Antibody mutations against a Bacillaceae glycosyltransferase

The target is a glycosyltransferase from Bacillaceae, possibly a single domain of it: MKVSIITCTIRDQFMENVFRNYKQQQWDEKELIIILNKDELNLSKWQKEAENYQNVRVFQLHEGATLGDCLNFGILKANYDYIAKFDDDDCYGPNYLLNSMKAFENDDVFIIGKSSYYVYFTNKKH

The starting antibody Fv, with heavy and light chains each numbered sequentially, is: VH: EVQLVESGAEVKKPGSSVKVSCKASGGTFSNYVDTWVRQAPGQGLEWVGGFDSTRGTTNYAQKFQGRVTITADESTSTAYMELTSLTSEDTAVYYCARRDGFYGNLQYPWGQGTLVTVSS VL: DIQLTQSPSSLSASVGDRVTITCQASQDVSINLNWYQQKPGKAPNLLIYDAIAFRTGVPSRFRGSGSGTDFTFTISSLQPEDIATYYCQQTYSDISTFGQGTRLEIK

Here is the predicted structure of the unmutated complex.
Amino acid sequence: MKVSIITCTIRDQFMENVFRNYKQQQWDEKELIIILNKDELNLSKWQKEAENYQNVRVFQLHEGATLGDCLNFGILKANYDYIAKFDDDDCYGPNYLLNSMKAFENDDVFIIGKSSYYVYFTNKKH
Amino acid sequence: EVQLVESGAEVKKPGSSVKVSCKASGGTFSNYVDTWVRQAPGQGLEWVGGFDSTRGTTNYAQKFQGRVTITADESTSTAYMELTSLTSEDTAVYYCARRDGFYGNLQYPWGQGTLVTVSS
Amino acid sequence: DIQLTQSPSSLSASVGDRVTITCQASQDVSINLNWYQQKPGKAPNLLIYDAIAFRTGVPSRFRGSGSGTDFTFTISSLQPEDIATYYCQQTYSDISTFGQGTRLEIK
């Protein structure tokens, strides 16, 4: 099972946290899709940092785009069927994906959330 | 940074063929997509065809099917577009472009354009 | 092949104006629509890809929107250097196509 992690952010200051949350996941088959939702964010800086990790892509959308627009864009760019949303300012421990994917084994179609987060299952989009 | 340099301008007679080259330098793409676009004088952009190195597939616009061949020589980092059975309607500037096969970290260099003139 | 129709074919606007160009596809192309700027004598330059995403270095006054068949490109405050012809391109199909272009002039 392969997971696409989507992170939307409006703040450069959480860059280290976003990459740390991704790197530390005990799940080998993953990708990270970062969506910068503010015009002033430095796209080049995020893209250069992404080169230090496997399977990370960075996009920039206008600050007028809603969180829903950003998530929908990320889902359309996703290469994998399982979608996880990581917030830029939260901590996702090393076993977060592992534990979330265990919940999948018990259900056919899954949206797995705690108070502000979801795991989505999706058909291949393109 | 990758740069694309195209071959020089050509003058051709109707019924002949032309082969335009596009040499990449300043970097490598492990996986890439090549695109060929033409523009007749005073007209808009027209997609001619493309090559996807990852899938090994080549696609051509329907109007060029059977007359165009797009290839790449990875040993010389050079792409080619050959157009046969030329008519005066093929007079245009021909551009090559190459992008990384992965999205999100997009580098998309374009060649300077090659003028092909078809006249008797 | 998927046909793209741009509107208008040409327009003239003043510095500081909001400029809007539309692109309509003959069938659903999802978000796989790009916008290019081309200045005279130069190769096309990609500004917006996948309907709404922009490249490093593209000024934020350039914006894209839409999905499916109806797409819009907007310049929020026109600058003198924005004189160019603008093209949409769909990359949804393995056989790509361009719109006919929109020539933009400054009054």

Every structure and every effect on binding described here is a model's prediction, not a measurement.

The first candidate changes heavy Val33 to Ile and light Phe54 to His, and predicted affinity increases. Position 33 has no stable target contact either way. In CDR-L2, His54 keeps the backbone hydrogen bond to target Gln60 but gives up phenylalanine's packing against Gln60, Leu61 and His62, while light Arg63 gains contact with target Gly64. Neither mutation can be credited separately, and both enter the parent.

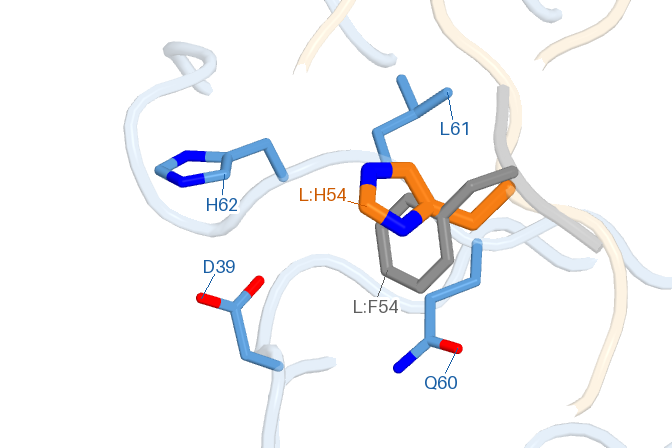
Light Phe54 to His beside target Gln60, Leu61 and His62, with the old side chain gray, the new one orange and target residues blue. Only one of the repeated predictions is pictured each time, with dashes for its possible hydrogen bonds; the text counts only contacts that most of the models share.

With heavy Tyr103 to Glu and light Ser30 to Tyr, the candidate scores about level with the parent. In CDR-H3, Glu103 trades packing against target Asn55 and Arg57 for salt bridges to Arg57 and Lys77 and contact with Phe59. Heavy Gly104 and Asn105 reach target Gln47, while position 30 loses its marginal contact with target Leu76. An acid seems to suit these basic neighbors, but without a net gain neither mutation is kept.

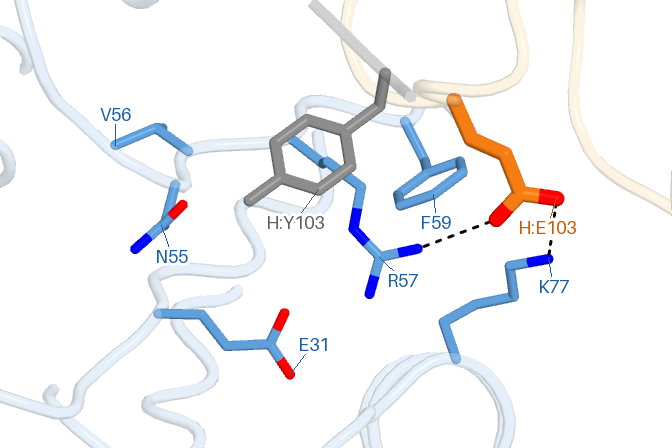
Heavy Tyr103 to Glu near target Asn55, Arg57, Phe59 and Lys77.

Changing light Ile31 to Arg and light Asp50 to Asn sharply decreases predicted affinity, and the model cannot place the antibody reliably. In the parent, both residues lie against a target helix: Ile31, in CDR-L1, meets Phe73 and Leu76, and Asp50, in CDR-L2, forms a salt bridge with Lys77. Removing that acid while adding positive charge nearby is a plausible cause.

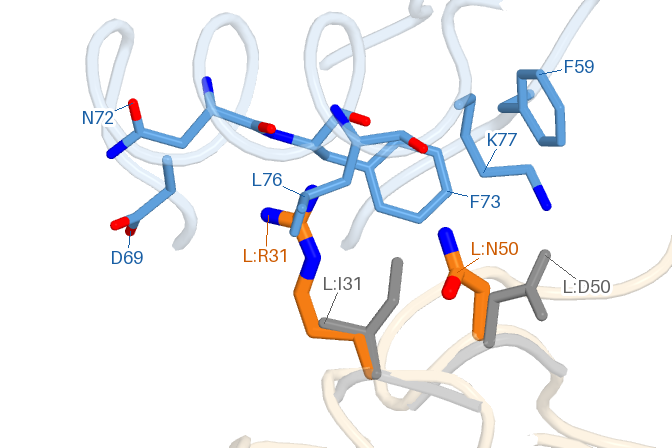
Light Asp50 to Asn and Ile31 to Arg, overlaid on the parent's pose, near target Phe73, Leu76 and Lys77.

Light Asp50 to Ile with light Ile52 to Phe scores far below the parent. The docking becomes uncertain, but Ile50 cannot pair with target Lys77, and an aromatic ring may crowd the spot where Ile52 meets target Leu61 and Phe73.

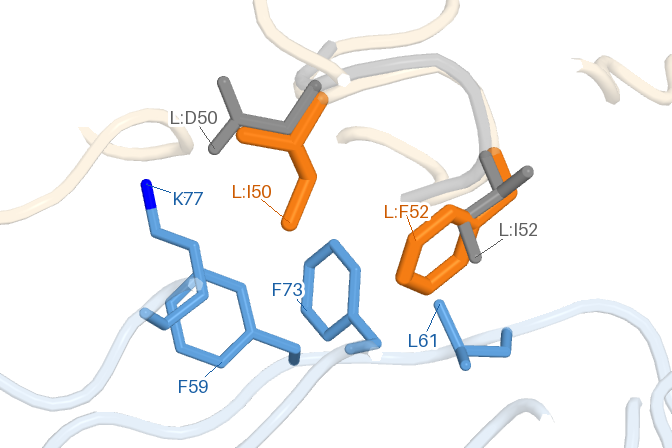
Light Ile52 to Phe and Asp50 to Ile, overlaid on the parent's pose, near target Leu61, Phe73 and Lys77.

A candidate carrying light Ser30 to Met and light Ile31 to Trp is much less likely to bind, by the model. No dependable complex emerges. Ser30 only grazes target Leu76, so losing Ile31's fit against Phe73 and Leu76 is the likelier explanation, although both replacements add bulk.

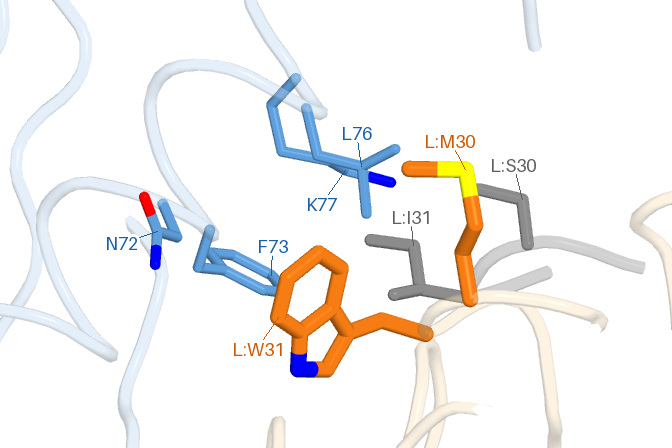
Light Ile31 to Trp and Ser30 to Met near target Phe73 and Leu76.

Light Ala53 to Asp, on its own, greatly decreases predicted affinity and leaves the binding mode unresolved. The alanine's methyl group rests against target Phe73, where a carboxylate would probably lose water without finding a partner.

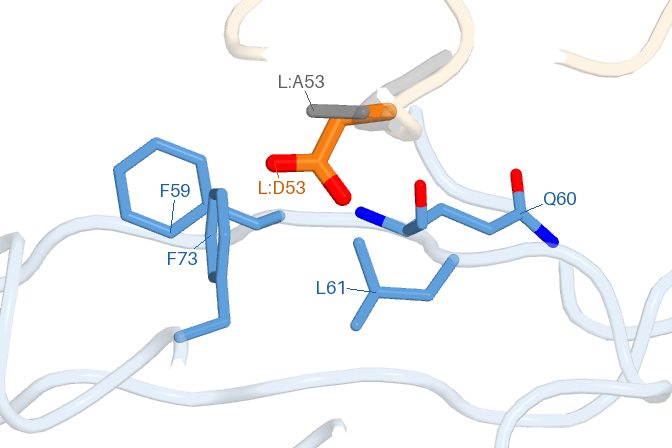
Light Ala53 to Asp, overlaid on the parent's pose, near target Phe59, Leu61 and Phe73.

Pairing heavy Tyr103 to Arg with light Ile31 to Leu gives a candidate that scores far below the parent. Its placement is unreliable. Arg103 may be repelled by target Arg57, against which the tyrosine lies, and leucine's different branching may fit target Phe73 and Leu76 less well.

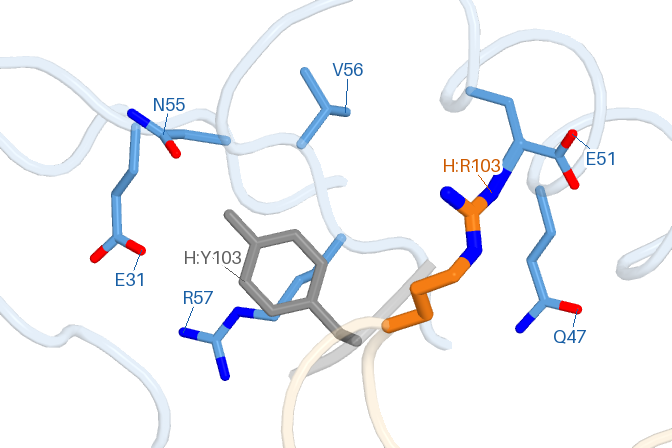
Heavy Tyr103 to Arg near target Asn55 and Arg57.

When heavy Tyr103 goes to Phe and heavy Asn105 to Lys, predicted affinity decreases steeply and the model settles on no clear arrangement. Phe103 retains the ring but lacks the hydroxyl, and Lys105 replaces a hydrogen-bond partner of target Glu51. Lysine could in principle pair with that acid, so the parent's contacts do not readily explain so large a drop.

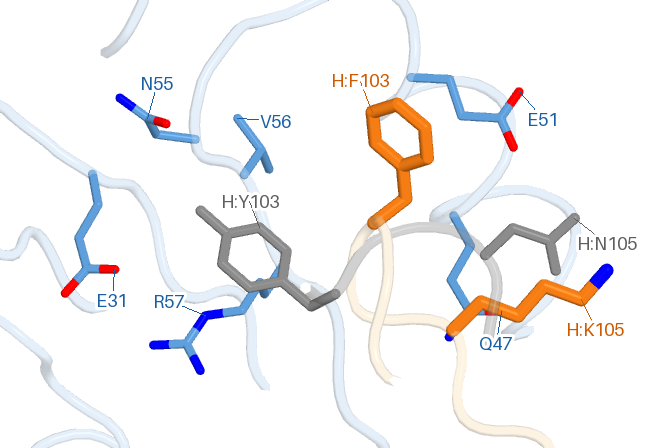
Heavy Tyr103 to Phe and Asn105 to Lys near target Glu51, Asn55 and Arg57.

Light Ile31 to Val together with light Ala53 to Leu makes the antibody far less likely to bind, by the model, with no trustworthy pose. Both original residues touch target Phe73. The mutations stay hydrophobic, which suggests that shape matters: valine may fall short, or leucine may be too big.

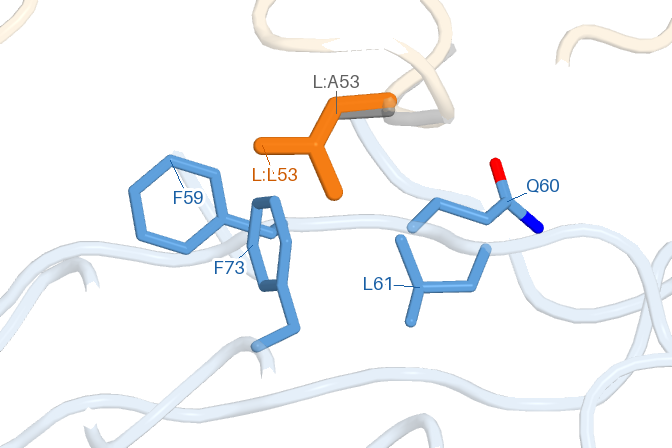
Light Ala53 to Leu, overlaid on the parent's pose, near target Leu61 and Phe73.

The combination of light Asp50 to Glu and light His54 to Arg scores far below the parent and cannot be docked with confidence. Glutamate keeps the charge but may be too long for the site between target Phe73 and Lys77. Arg54 could still make the backbone bond to target Gln60, though its long, charged side chain may be unwelcome.

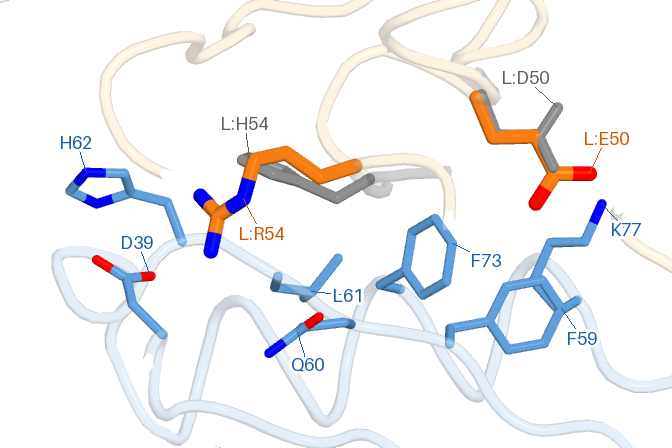
Light Asp50 to Glu and His54 to Arg, overlaid on the parent's pose, near target Gln60, Phe73 and Lys77.

For light Ala53 to Phe alone, predicted affinity decreases sharply. The complex again loses definition. Since a nonpolar ring fares as poorly as aspartate, the space against target Phe73 probably admits little more than a methyl group.

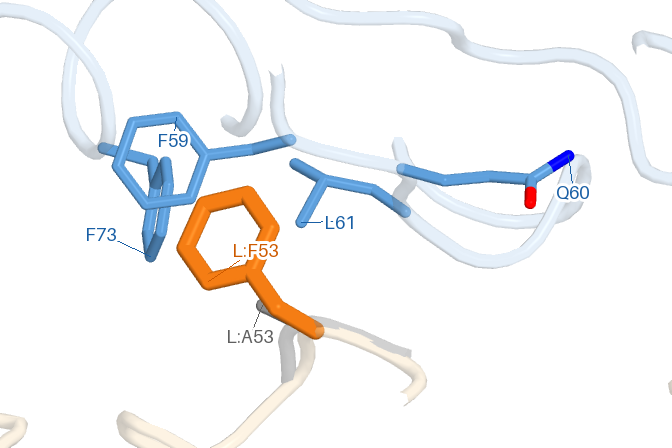
Light Ala53 to Phe, overlaid on the parent's pose, near target Phe59, Leu61 and Phe73.

With heavy Tyr103 to Ser and light Tyr49 to Val, the candidate is much less likely to bind, by the model, and its orientation is uncertain. Tyr103 covers target Asn55 and Arg57, and framework Tyr49 meets Phe59 on the same target strand as Arg57. The smaller replacements probably leave that surface uncovered.

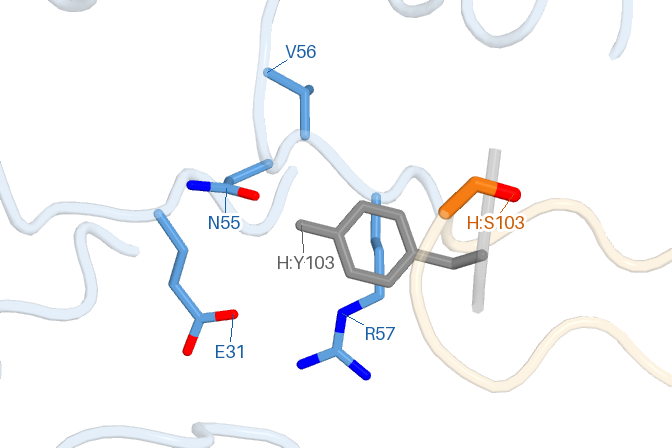
Heavy Tyr103 to Ser near target Asn55 and Arg57.

Heavy Arg99 to Ser, as a single mutation, greatly increases predicted affinity. Neither side chain holds a contact with the target, but further along CDR-H3, Phe102 now lies against target Val56 and Arg57, and Tyr103 hydrogen-bonds to the backbone of target Val58. Removing a bulky, charged residue may let the loop settle onto this strand. The candidate becomes the parent.

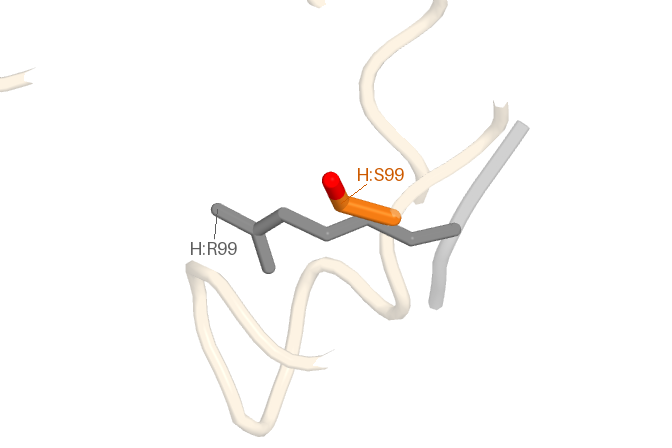
Heavy Arg99 to Ser, with no target residue close enough to be drawn.

Light Ile52 to Leu plus light Ala53 to Glu scores far below the new parent, without a credible docked structure. Both positions face target Phe73, and Ile52 also meets Leu61. Given the earlier results at position 53, the larger, charged glutamate is the stronger suspect.

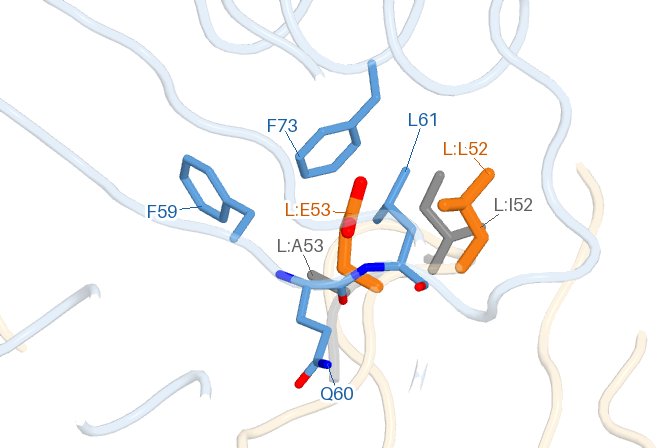
Light Ala53 to Glu and Ile52 to Leu, overlaid on the parent's pose, near target Leu61 and Phe73.

Changing light His54 to Phe and light Ile95 to Val decreases predicted affinity. Phe54 recovers its packing against target Gln60, Leu61 and His62, but light Arg63 loses target Gly64. Position 95, in CDR-L3, stays off the interface. This mirrors the first candidate and suggests that histidine is preferable despite touching less, though neither comparison isolates it.

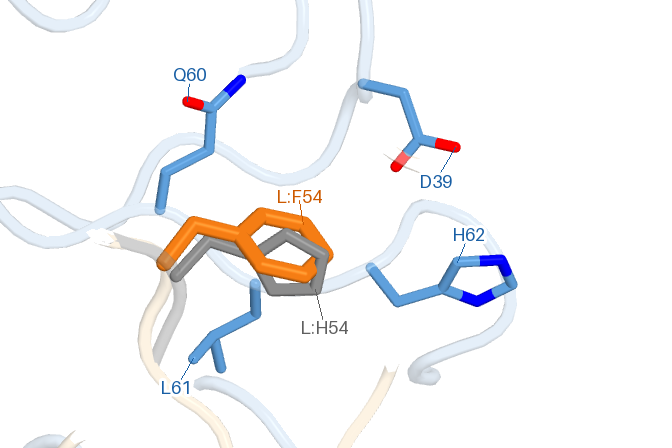
Light His54 to Phe beside target Gln60, Leu61 and His62.

Heavy Tyr103 to Met with light His54 to Met is far less likely to bind, by the model. Met103 keeps contact with target Arg57 but loses Val58, including the hydrogen bond, and Phe59. Heavy Phe102 also leaves target Val56. Met54 preserves the backbone bond to target Gln60, yet light Arg63 again loses Gly64. Both loosened regions may contribute.

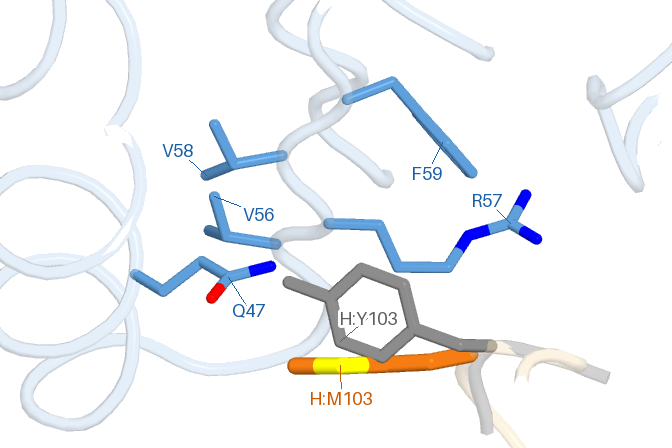
Heavy Tyr103 to Met near target Arg57, Val58 and Phe59.

With light Ile52 to Leu and light Thr91 to Leu, the candidate scores above the parent. Leu52 meets target Leu61 and Phe73 as isoleucine does, and position 91, in CDR-L3, remains clear of the target. Light Arg63 gains a hydrogen bond to the backbone of target Gly64, while light Thr56 loses contact with target Ser44. Credit cannot be divided, but the tolerance of Leu52 points further to Glu53 as the earlier problem. Both mutations are kept.

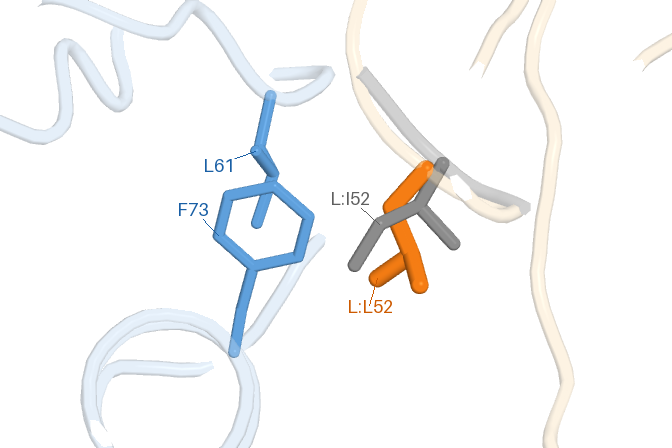
Light Ile52 to Leu against target Leu61 and Phe73.

This candidate is the best overall, scoring far above the start with a confidently modelled interface. It carries heavy Ile33 and Ser99 and light Leu52, His54 and Leu91.

Its sequence is: VH: EVQLVESGAEVKKPGSSVKVSCKASGGTFSNYIDTWVRQAPGQGLEWVGGFDSTRGTTNYAQKFQGRVTITADESTSTAYMELTSLTSEDTAVYYCARSDGFYGNLQYPWGQGTLVTVSS VL: DIQLTQSPSSLSASVGDRVTITCQASQDVSINLNWYQQKPGKAPNLLIYDALAHRTGVPSRFRGSGSGTDFTFTISSLQPEDIATYYCQQLYSDISTFGQGTRLEIK

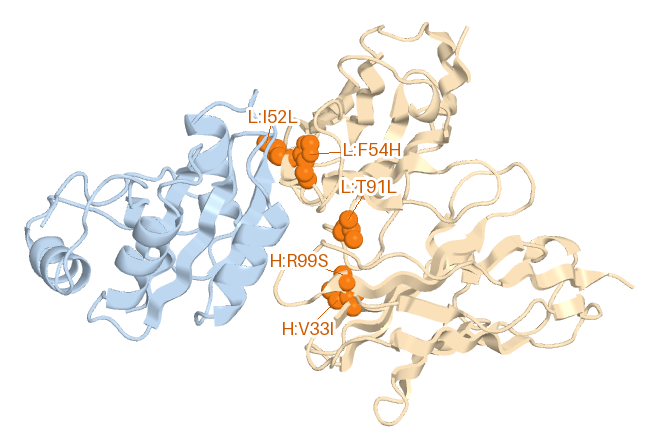
The final complex, with the target pale blue, the antibody pale orange and side chains that differ from the start as orange spheres.

The predictions favor a close, mostly aliphatic fit around target Phe73, Leu76 and Leu61: Ile at light 31, Leu or Ile at light 52 and Ala at light 53, with light Asp50 paired to target Lys77. Avoid bulk or charge at 53, where single mutations give the clearest evidence. Every candidate altering light 31 or 50 also scores far lower, though always with another mutation present.

Along target Asn55 to Phe59, the model favors aromatic cover from heavy Phe102, heavy Tyr103 and light Tyr49, helped by serine in place of arginine at heavy 99. At heavy 103, only Glu matches tyrosine, and only in a paired change before Ser99 is introduced. At light 54 it leans toward His, with the backbone bonded to target Gln60. Light Thr56 bonds to target Gln47, and framework Ser60 and Arg63 hold the target loops at Asp39, His62 and Gly64. Residues off the interface deserve attention too, since the one large predicted gain comes from such a position.